# Fitting an antibody Fv to a bacterial mRNA interferase

The target is a bacterial mRNA interferase, one of a family of enzymes that cut messenger RNA. The binder is an antibody Fv, made of a heavy-chain and a light-chain variable domain.

Target sequence: MTKKSFPKRYEIFYADLNPTIGSEIKKVRPVVIISQNEMNKYLKTVVVCPLTSKLHPMWKSRIQIECAKTQSEIAIDQIRTISKQRLKKKIDSLAPDISAQLRFIITEMYGE

Starting design: VH: QVQLQESGAEVMKPGASVKISCKATGYKLTDYNMEWMKQRPGGGLEYIGEILLKLDNEYYNEKFKGKATFTADTSSNTAYMQLSSLTSEDSAVYYCARTKGTDTYWGQGTTLTVSS VL: DIELTQSPATLSVTPGDSVSLSCRASQSVYRNLHWYQQKSHEPPRLLIKYANKLESGIPSRFSGSGSGTDFTLSINSVETEDFGMYFCGQYEDPDLTFGGGTKLEIK

Here is the predicted structure of the unmutated complex.
Amino acid sequence: MTKKSFPKRYEIFYADLNPTIGSEIKKVRPVVIISQNEMNKYLKTVVVCPLTSKLHPMWKSRIQIECAKTQSEIAIDQIRTISKQRLKKKIDSLAPDISAQLRFIITEMYGE
Amino acid sequence: QVQLQESGAEVMKPGASVKISCKATGYKLTDYNMEWMKQRPGGGLEYIGEILLKLDNEYYNEKFKGKATFTADTSSNTAYMQLSSLTSEDSAVYYCARTKGTDTYWGQGTTLTVSS
Amino acid sequence: DIELTQSPATLSVTPGDSVSLSCRASQSVYRNLHWYQQKSHEPPRLLIKYANKLESGIPSRFSGSGSGTDFTLSINSVETEDFGMYFCGQYEDPDLTFGGGTKLEIK
């Protein structure tokens, strides 16, 4: 675990998303890396989807997952670019079936 | 059959270090997270941290940074936790626990007594 | 850190009684709260996951409710094997925390 490692696609990190929107007590939110590894290795930023514990399972832009004993959802409708410096604890990575579902939903949201 | 076997009870003097082992059988240690917990007599559980061998990563509760160090030996399928600079506040039962989702297996606990 | 406050500290009951145990969080943990039972000299045993989901193998007399900051573990018709300690634990914050426990004892 050295300074040479980089965040990998589909890894889940807690990230400091300053300024916070919503809960004033908690500034740290889990995010899943969705950018490709070649970008993640060389750029100062990564593209992420945040995770939230405020569940909306009926929303098609949300994937329900279990992460680190936490029931959460991936908010694909909230894709954003963040600095790698915001990434803190690496806590999990997506299973292949979930990552495939994520790619499908992204394509549905932004494709024709 | 998944089983976690911890090392035996320890009696240590203040200032010493101790290394608690947690040997896994029935599964490959590198496939799951290993959590470490502390419990004082009559008290609740305290989370020390976890080693995420599949992700080659470790996480320590802020309270235990500098106190606890996690290692593992994959050839013996054994996880370890070292506690340094022991004080009487470190006297407790220590558990290792394997968690995947909500499936959790606990070691039997290691009692540590730190006394002068 | 998210503080979990359990009440009461001790609950004395007769087998057959129905009881409720409280766990309050200092900030919202949504549904990411779990309940554990612990008997003397044993590791904890998971009872309820995600506030209200019964763990496999746990008797149906146990149930959980709540979300956000207020949570309840209910035992319908306490049996003699149910006496012991009960803890809540939260996994919303990466620094996991647990309540101080409620001792369920025979009256």

Residues are numbered sequentially along each chain as shown, not by an antibody scheme. Every structure here is a model, and every outcome is a prediction computed from such models; nothing has been measured.

## The site

The site on the target combines strand residues, among them Tyr14, Glu66, Lys89 and Ile91, with loop residues such as Ser53, Lys54 and Lys69. It is rich in lysine, so positive charge is plentiful, but Glu66 and Asp92 add negative charge, and Tyr14, Val28 and Ile91 offer less polar surface.

In the starting model, heavy-chain Glu35 and Glu50 form salt bridges with the target's Lys69 and Lys89. Light-chain Tyr50 covers Glu66, Lys69, Thr70 and Gln71, while light-chain Tyr30 and Asn32 sit near Ser53. Each round below tries one swap, or several together, on the best design so far, called the parent.

## Round 1: heavy-chain glycine 101 to leucine

What happens when a residue with no side chain gains a greasy one? Heavy-chain Gly101 sits in the third heavy-chain loop (CDR-H3), making only slight contact with the target's Glu66 and Lys69. The swap is expected to hurt binding, so the starting design remains the parent. Leu101 has no reliable placement in the model. A likely reason is that a bulky nonpolar side chain suits these two charged neighbors poorly.

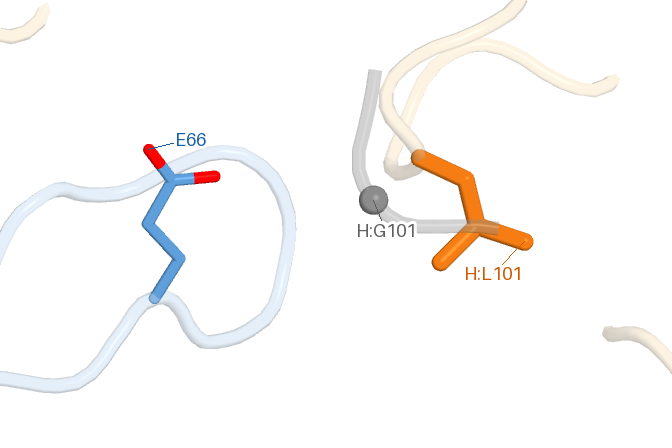
Heavy-chain glycine 101 to leucine near the target's Glu66, with the old side chain in gray, the new one in orange and the target in blue. Each close-up shows one of several predicted models, with close polar atoms joined by dashes; the discussion ignores those that don't recur across predictions.

## Round 2: light-chain tyrosine 30 to aspartate

Can a small acid stand in for an aromatic ring beside a lysine? Light-chain Tyr30, in CDR-L1, lies against the target's Ser53 and Lys54. Predicted affinity decreases with aspartate, and the parent is unchanged. The model cannot place Asp30 with confidence. Opposite charges could have attracted Asp30 to Lys54, so the loss of the broad ring is the likelier cause.

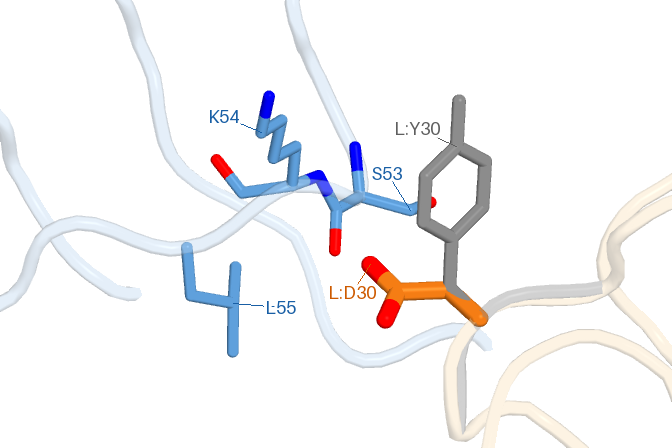
Light-chain tyrosine 30 to aspartate, laid onto the earlier design's pose, with the target's Ser53, Lys54 and Leu55.

## Round 3: heavy-chain leucine 55 to phenylalanine, with light-chain glutamate 92 to valine, proline 94 to methionine and leucine 96 to glutamate

What do four swaps do together? In CDR-H2, heavy-chain Leu55 packs against the target's Lys90, Ile91 and Asp92, and its backbone hydrogen-bonds to Lys90. The other three are in CDR-L3: light-chain Glu92 hydrogen-bonds to Ser53, Pro94 rests on Tyr14, and Leu96 has no steady contact with the target.

The set is predicted to boost binding and becomes the new parent. Phe55 still packs on Lys90 and Asp92, though the backbone hydrogen bond is gone. Val92 now hydrogen-bonds to Tyr14 through its backbone, Met94 reaches Val28 and Lys89 as well as Tyr14, and Glu96 lightly touches Lys69. Met94's wider nonpolar contact may contribute, but the four arrive together and none can be credited alone.

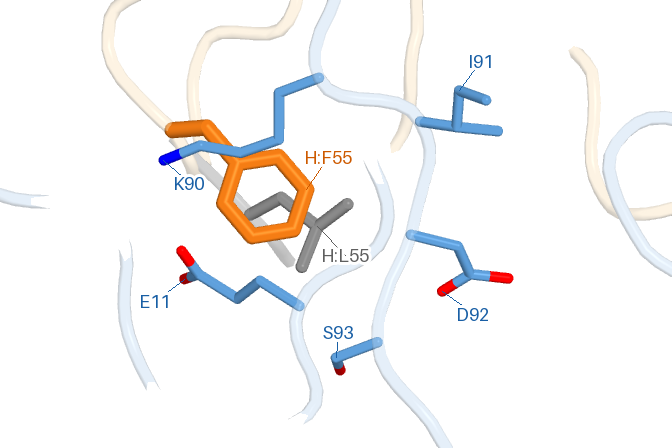
Heavy-chain leucine 55 to phenylalanine, with the target's Glu11, Lys90, Ile91, Asp92 and Ser93.

## Round 4: light-chain tyrosine 30 to asparagine

If aspartate's charge is removed but its small size kept, how does position 30 respond? In the parent, light-chain Tyr30 still lies against the target's Ser53 and Lys54. Asparagine is expected to hurt binding, and the parent stays. This time the model does show contacts: Asn30 packs on Ser53 and hydrogen-bonds to both its side chain and its backbone. The contact with Lys54 is lost, however, and the new hydrogen bonds probably do not repay the missing aromatic surface.

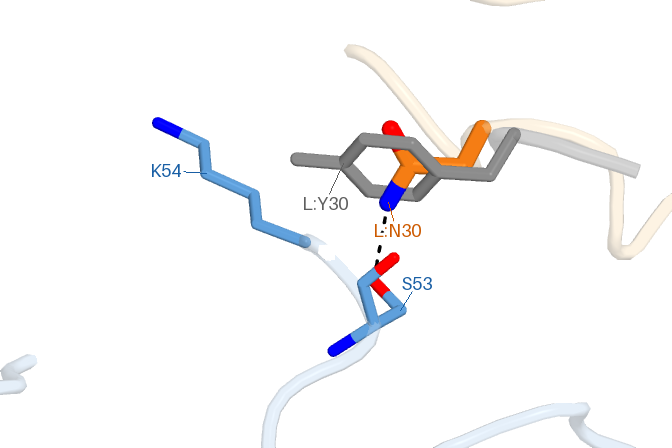
Light-chain tyrosine 30 to asparagine, beside the target's Ser53 and Lys54.

## Round 5: light-chain asparagine 32 to glutamine

Does it matter if the same amide group sits on a slightly longer side chain? Light-chain Asn32, in CDR-L1, packs on the target's Thr70 and hydrogen-bonds to the backbone of Gln71. Predicted affinity falls sharply with glutamine, and the swap is dropped. No dependable position emerges for Gln32. Since the chemical group is unchanged, the extra length is the natural suspect.

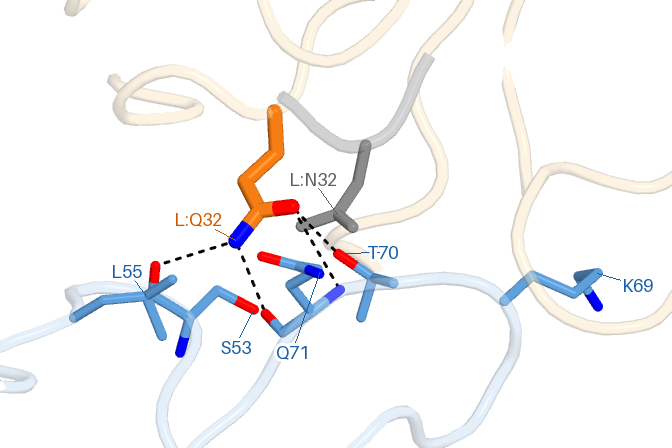
Light-chain asparagine 32 to glutamine, with the target's Ser53, Leu55, Lys69, Thr70 and Gln71.

## Round 6: light-chain tyrosine 50 to serine

How much rests on the ring at light-chain position 50? Tyr50, in CDR-L2, hydrogen-bonds to the target's Glu66 and packs across Glu66, Lys69, Thr70 and Gln71. Serine is predicted to diminish binding greatly, leaving the parent in place. The model finds no trustworthy arrangement for Ser50. Serine keeps a hydroxyl group but is probably too small to cover four target residues.

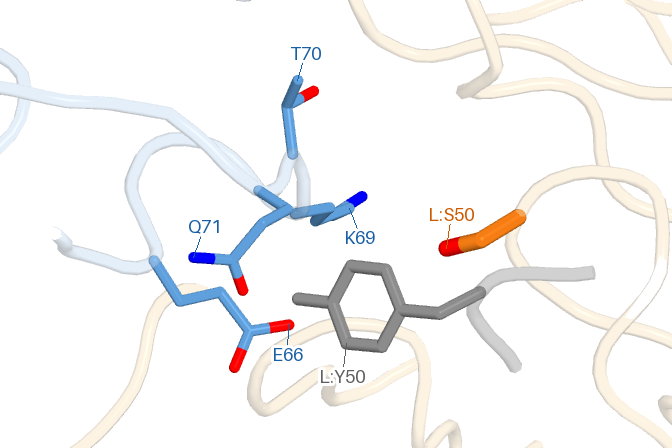
Light-chain tyrosine 50 to serine, with the target's Glu66, Lys69, Thr70 and Gln71.

## Round 7: heavy-chain tyrosine 59 to arginine

What if a ring resting on a lysine becomes a positive charge? Heavy-chain Tyr59, in CDR-H2, packs on the target's Lys89. The arginine swap is expected to hurt badly, and the parent carries on. Arg59 is left without a confident placement. Repulsion between two positive side chains is a plausible reason, along with the loss of the ring.

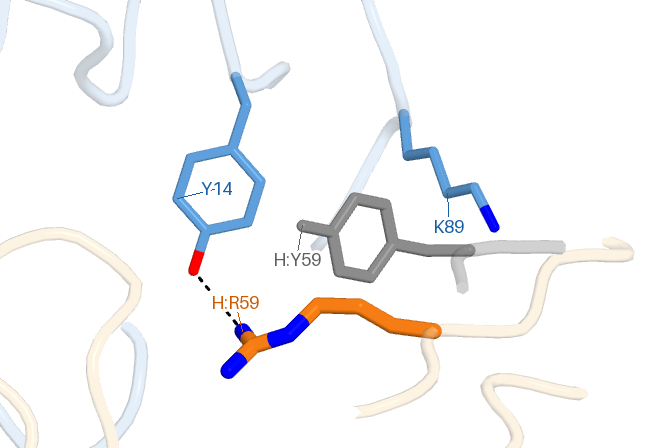
Heavy-chain tyrosine 59 to arginine, with the target's Tyr14 and Lys89.

## Round 8: light-chain arginine 31 to isoleucine

Can a nonpolar contact replace a hydrogen bond here? Light-chain Arg31, in CDR-L1, hydrogen-bonds to the side chain of the target's Gln71. Predicted affinity barely moves with isoleucine, and the parent is kept. Ile31 packs on Gln71 instead. The two kinds of contact seem to be worth about the same at this position.

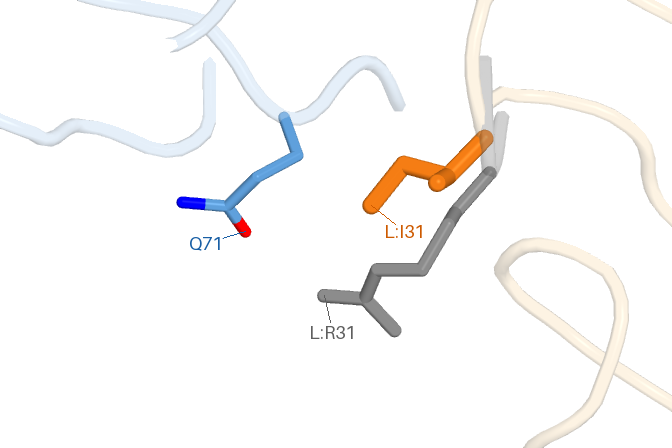
Light-chain arginine 31 to isoleucine, beside the target's Gln71.

## Round 9: heavy-chain aspartate 56 to tyrosine

What does a large ring do where the parent makes no steady contact? Heavy-chain Asp56 sits in CDR-H2 without a lasting target partner. With tyrosine, binding is predicted to stay about level, so the parent is not replaced. Tyr56 packs on the target's Thr2, and heavy-chain Glu58 now packs on Met1, but light-chain Met94 loses its contact with Val28. The gains and the loss may roughly cancel.

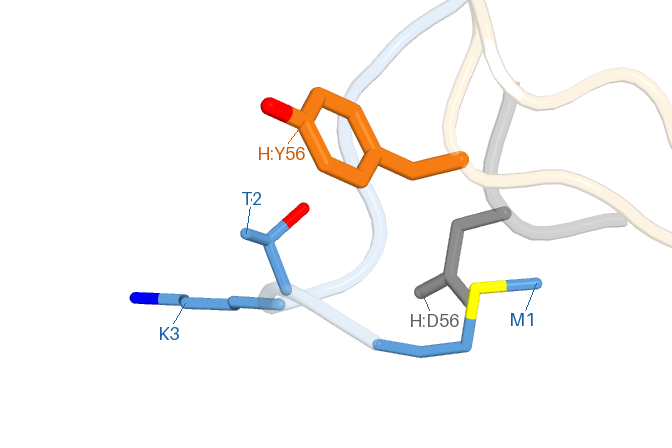
Heavy-chain aspartate 56 to tyrosine, with the target's Met1, Thr2 and Lys3.

## Round 10: light-chain tyrosine 50 to asparagine

Would a polar side chain somewhat larger than serine serve at light-chain position 50? The parent's Tyr50 still hydrogen-bonds to the target's Glu66 and packs on Glu66, Lys69, Thr70 and Gln71. Asparagine is predicted to weaken binding severely, and the parent holds. Asn50 has no settled pose in the model. As with serine, hydrogen-bonding ability without the ring's surface appears insufficient.

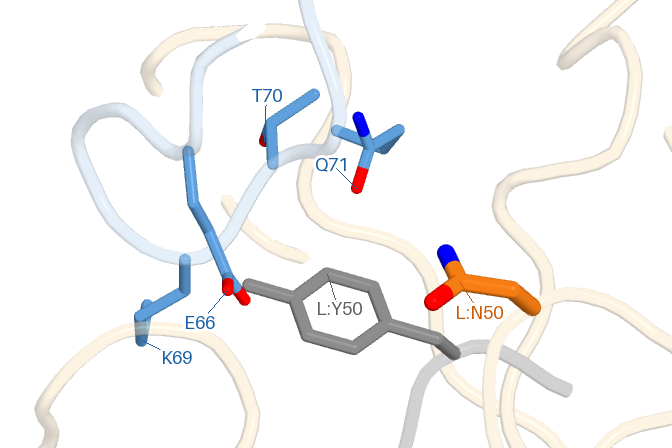
Light-chain tyrosine 50 to asparagine, with the target's Glu66, Lys69, Thr70 and Gln71.

## Round 11: heavy-chain leucine 52 to tyrosine and threonine 99 to valine, with light-chain tyrosine 30 to tryptophan and glutamate 96 to arginine

How do four swaps spread over both chains behave? Heavy-chain Leu52 slightly touches the target's Lys90 and Ile91, while heavy-chain Thr99 hydrogen-bonds to Lys69 and packs on it. Light-chain Tyr30 lies on Ser53 and Lys54, and light-chain Glu96 lightly meets Lys69.

Together they are expected to hurt, and none is carried forward. All four new side chains lack a reliable placement. Arg96 puts a positive charge near Lys69, and Val99 cannot hydrogen-bond through its side chain; either may contribute, but the round cannot separate them. Nor does it show how tryptophan at position 30 would do alone.

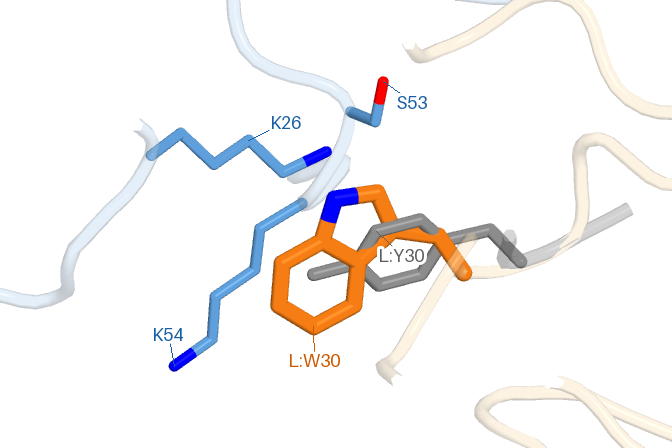
Light-chain tyrosine 30 to tryptophan, with the target's Lys26, Ser53 and Lys54.

## Round 12: light-chain methionine 94 to tryptophan

Is a bigger nonpolar side chain useful at light-chain position 94? Met94, in CDR-L3, packs on the target's Tyr14, Val28 and Lys89. Predicted affinity drops steeply with tryptophan, and methionine stays in the parent. Trp94 cannot be placed confidently. Its large, rigid ring system may not fit where flexible methionine does.

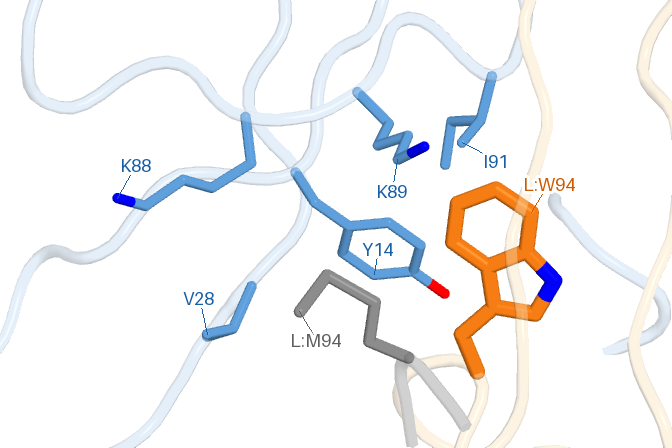
Light-chain methionine 94 to tryptophan, with the target's Tyr14, Val28, Lys88, Lys89 and Ile91.

## Round 13: heavy-chain glutamate 35 to tryptophan

What if an acid paired with a lysine gives way to a large ring? Heavy-chain Glu35, in CDR-H1, forms a salt bridge with the target's Lys69. The swap is predicted to diminish binding strongly, so the parent remains. The model offers no sure position for Trp35. Tryptophan carries no negative charge to pair with Lys69, which probably accounts for much of the loss.

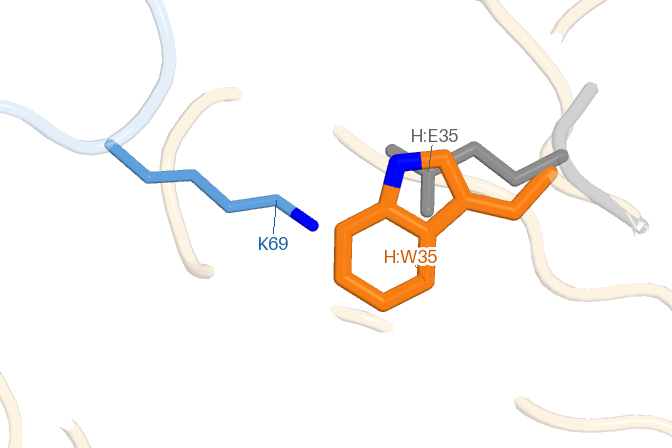
Heavy-chain glutamate 35 to tryptophan, laid onto the earlier design's pose, with the target's Lys69.

## Round 14: light-chain valine 92 to leucine

Does one small step up in nonpolar size matter at light-chain position 92? Val92, in CDR-L3, hydrogen-bonds to the target's Tyr14 through its backbone, not its side chain. Leucine is expected to hurt a great deal, and the parent is retained. Leu92 finds no confident pose. The contacts do not explain so large an effect from so mild a swap.

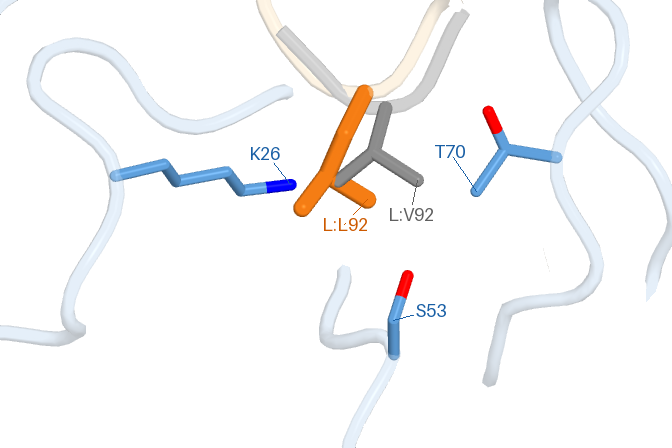
Light-chain valine 92 to leucine, with the target's Lys26, Ser53 and Thr70.

## Round 15: heavy-chain asparagine 33 to histidine, aspartate 56 to histidine and glycine 101 to arginine, with light-chain asparagine 32 to isoleucine

What comes of changing three heavy-chain positions and one light-chain position at once? Heavy-chain Asn33 grazes the target's Ile91, Asp56 has no steady contact, and Gly101 only brushes Lys69. Light-chain Asn32 packs on Thr70 and hydrogen-bonds to the backbone of Gln71.

The group is predicted to diminish binding heavily, and the parent stands. None of the new side chains is placed with confidence. Ile32 cannot make the side-chain hydrogen bond that Asn32 makes, and Arg101 brings positive charge near Lys69, but the blame cannot be divided among the four.

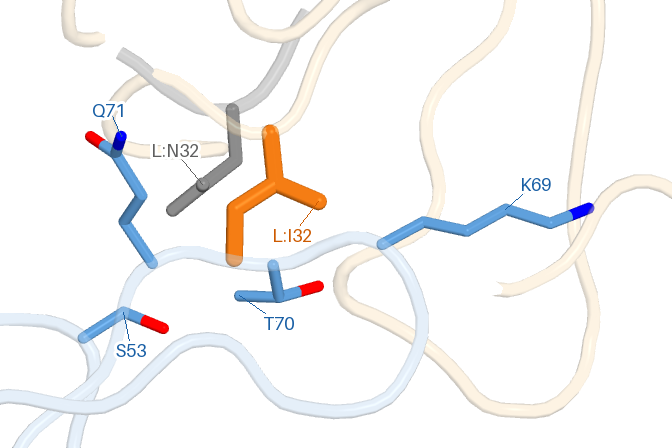
Light-chain asparagine 32 to isoleucine, laid onto the earlier design's pose, with the target's Ser53, Lys69, Thr70 and Gln71.

## Round 16: heavy-chain glycine 101 to asparagine

How does heavy-chain position 101 take a compact, uncharged polar side chain? The parent's Gly101 has only a faint contact with the target's Lys69. Asparagine is expected to help, and this design becomes the new parent. Asn101 packs on Glu66 and hydrogen-bonds to the backbone of Ala68 and Lys69, although light-chain Tyr91 gives up its backbone hydrogen bond to Thr70. A side chain that is polar yet modest in size seems to suit this spot.

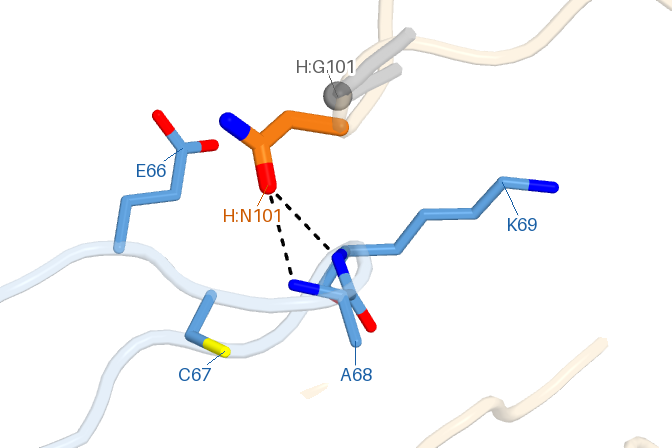
Heavy-chain glycine 101 to asparagine, with the target's Glu66, Cys67, Ala68 and Lys69.

## Round 17: light-chain aspartate 93 to asparagine

What changes when an acid becomes its neutral amide counterpart? Light-chain Asp93, in CDR-L3, hydrogen-bonds to the target's Tyr14 through its backbone. Predicted affinity increases with asparagine, and the swap is carried forward. Asn93 keeps the same backbone hydrogen bond, so its own contact does not explain the gain. The differences appear elsewhere: heavy-chain Asn101 now also packs on Cys67 and hydrogen-bonds to its backbone, and light-chain His34 packs on Lys69.

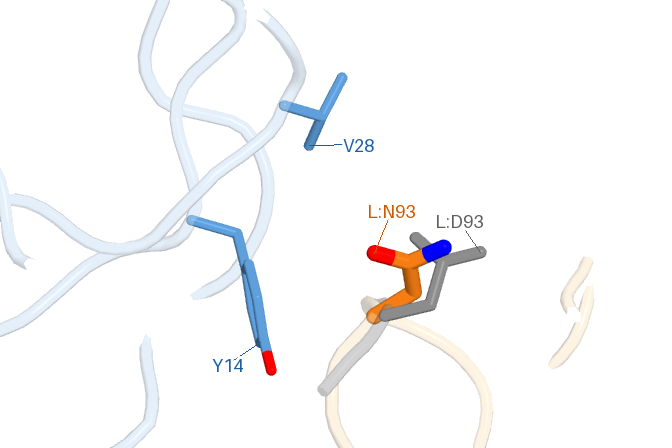
Light-chain aspartate 93 to asparagine, with the target's Tyr14 and Val28.

## The final design

The best design overall is the one from round 17. It differs from the start by heavy-chain Phe55 and Asn101 and light-chain Val92, Asn93, Met94 and Glu96. Its predicted affinity is far better than the starting design's, though confidence in the modelled interface is only moderate. In this model, light-chain Glu96 forms a salt bridge with the target's Lys69, and Met94 packs on Tyr14, Val28, Lys88 and Lys89.

Final design: VH: QVQLQESGAEVMKPGASVKISCKATGYKLTDYNMEWMKQRPGGGLEYIGEILLKFDNEYYNEKFKGKATFTADTSSNTAYMQLSSLTSEDSAVYYCARTKNTDTYWGQGTTLTVSS VL: DIELTQSPATLSVTPGDSVSLSCRASQSVYRNLHWYQQKSHEPPRLLIKYANKLESGIPSRFSGSGSGTDFTLSINSVETEDFGMYFCGQYVNMDETFGGGTKLEIK

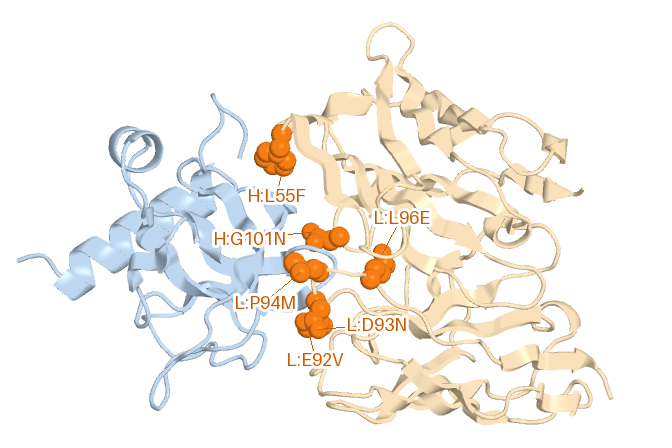
The whole final complex, with the target in pale blue, the binder in pale orange and the side chains that differ from the start as orange spheres.

## What this target wants from a binder

The predictions favor aromatic side chains at three positions. Light-chain Tyr50 covers Glu66, Lys69, Thr70 and Gln71, and both small polar replacements are predicted to be very costly. Light-chain Tyr30 is favored over aspartate and asparagine beside Ser53 and Lys54; tryptophan remains unresolved because it was tried only in a group. Heavy-chain Tyr59 is strongly favored over arginine against Lys89.

The target's lysines call for acids. Heavy-chain Glu35 pairs with Lys69, and tryptophan there is expected to hurt badly. Heavy-chain Glu50 pairs with Lys89 in the models but was never varied. Light-chain Glu96 also suits Lys69, though it came in with three other swaps, so its own share is unknown.

Around Glu66 to Lys69, the predictions favor a compact polar side chain at heavy-chain position 101: asparagine is preferred to glycine, and leucine is disfavored. Light-chain position 32 favors asparagine, whose amide meets the backbone of Gln71; even glutamine is predicted to be much worse.

In CDR-L3, methionine 94 is strongly favored over tryptophan and valine 92 over leucine, while asparagine 93 is favored over aspartate for reasons the contacts leave open. Heavy-chain Phe55, like Val92 and Met94, entered as part of a successful group, so its separate value is uncertain. Light-chain position 31 and heavy-chain position 56 look more tolerant, since isoleucine and tyrosine there change little.

What the predictions advise against is added positive charge facing the lysines, small side chains where a tyrosine spreads over the target, and extra bulk at the closely fitted light-chain positions 32, 92 and 94.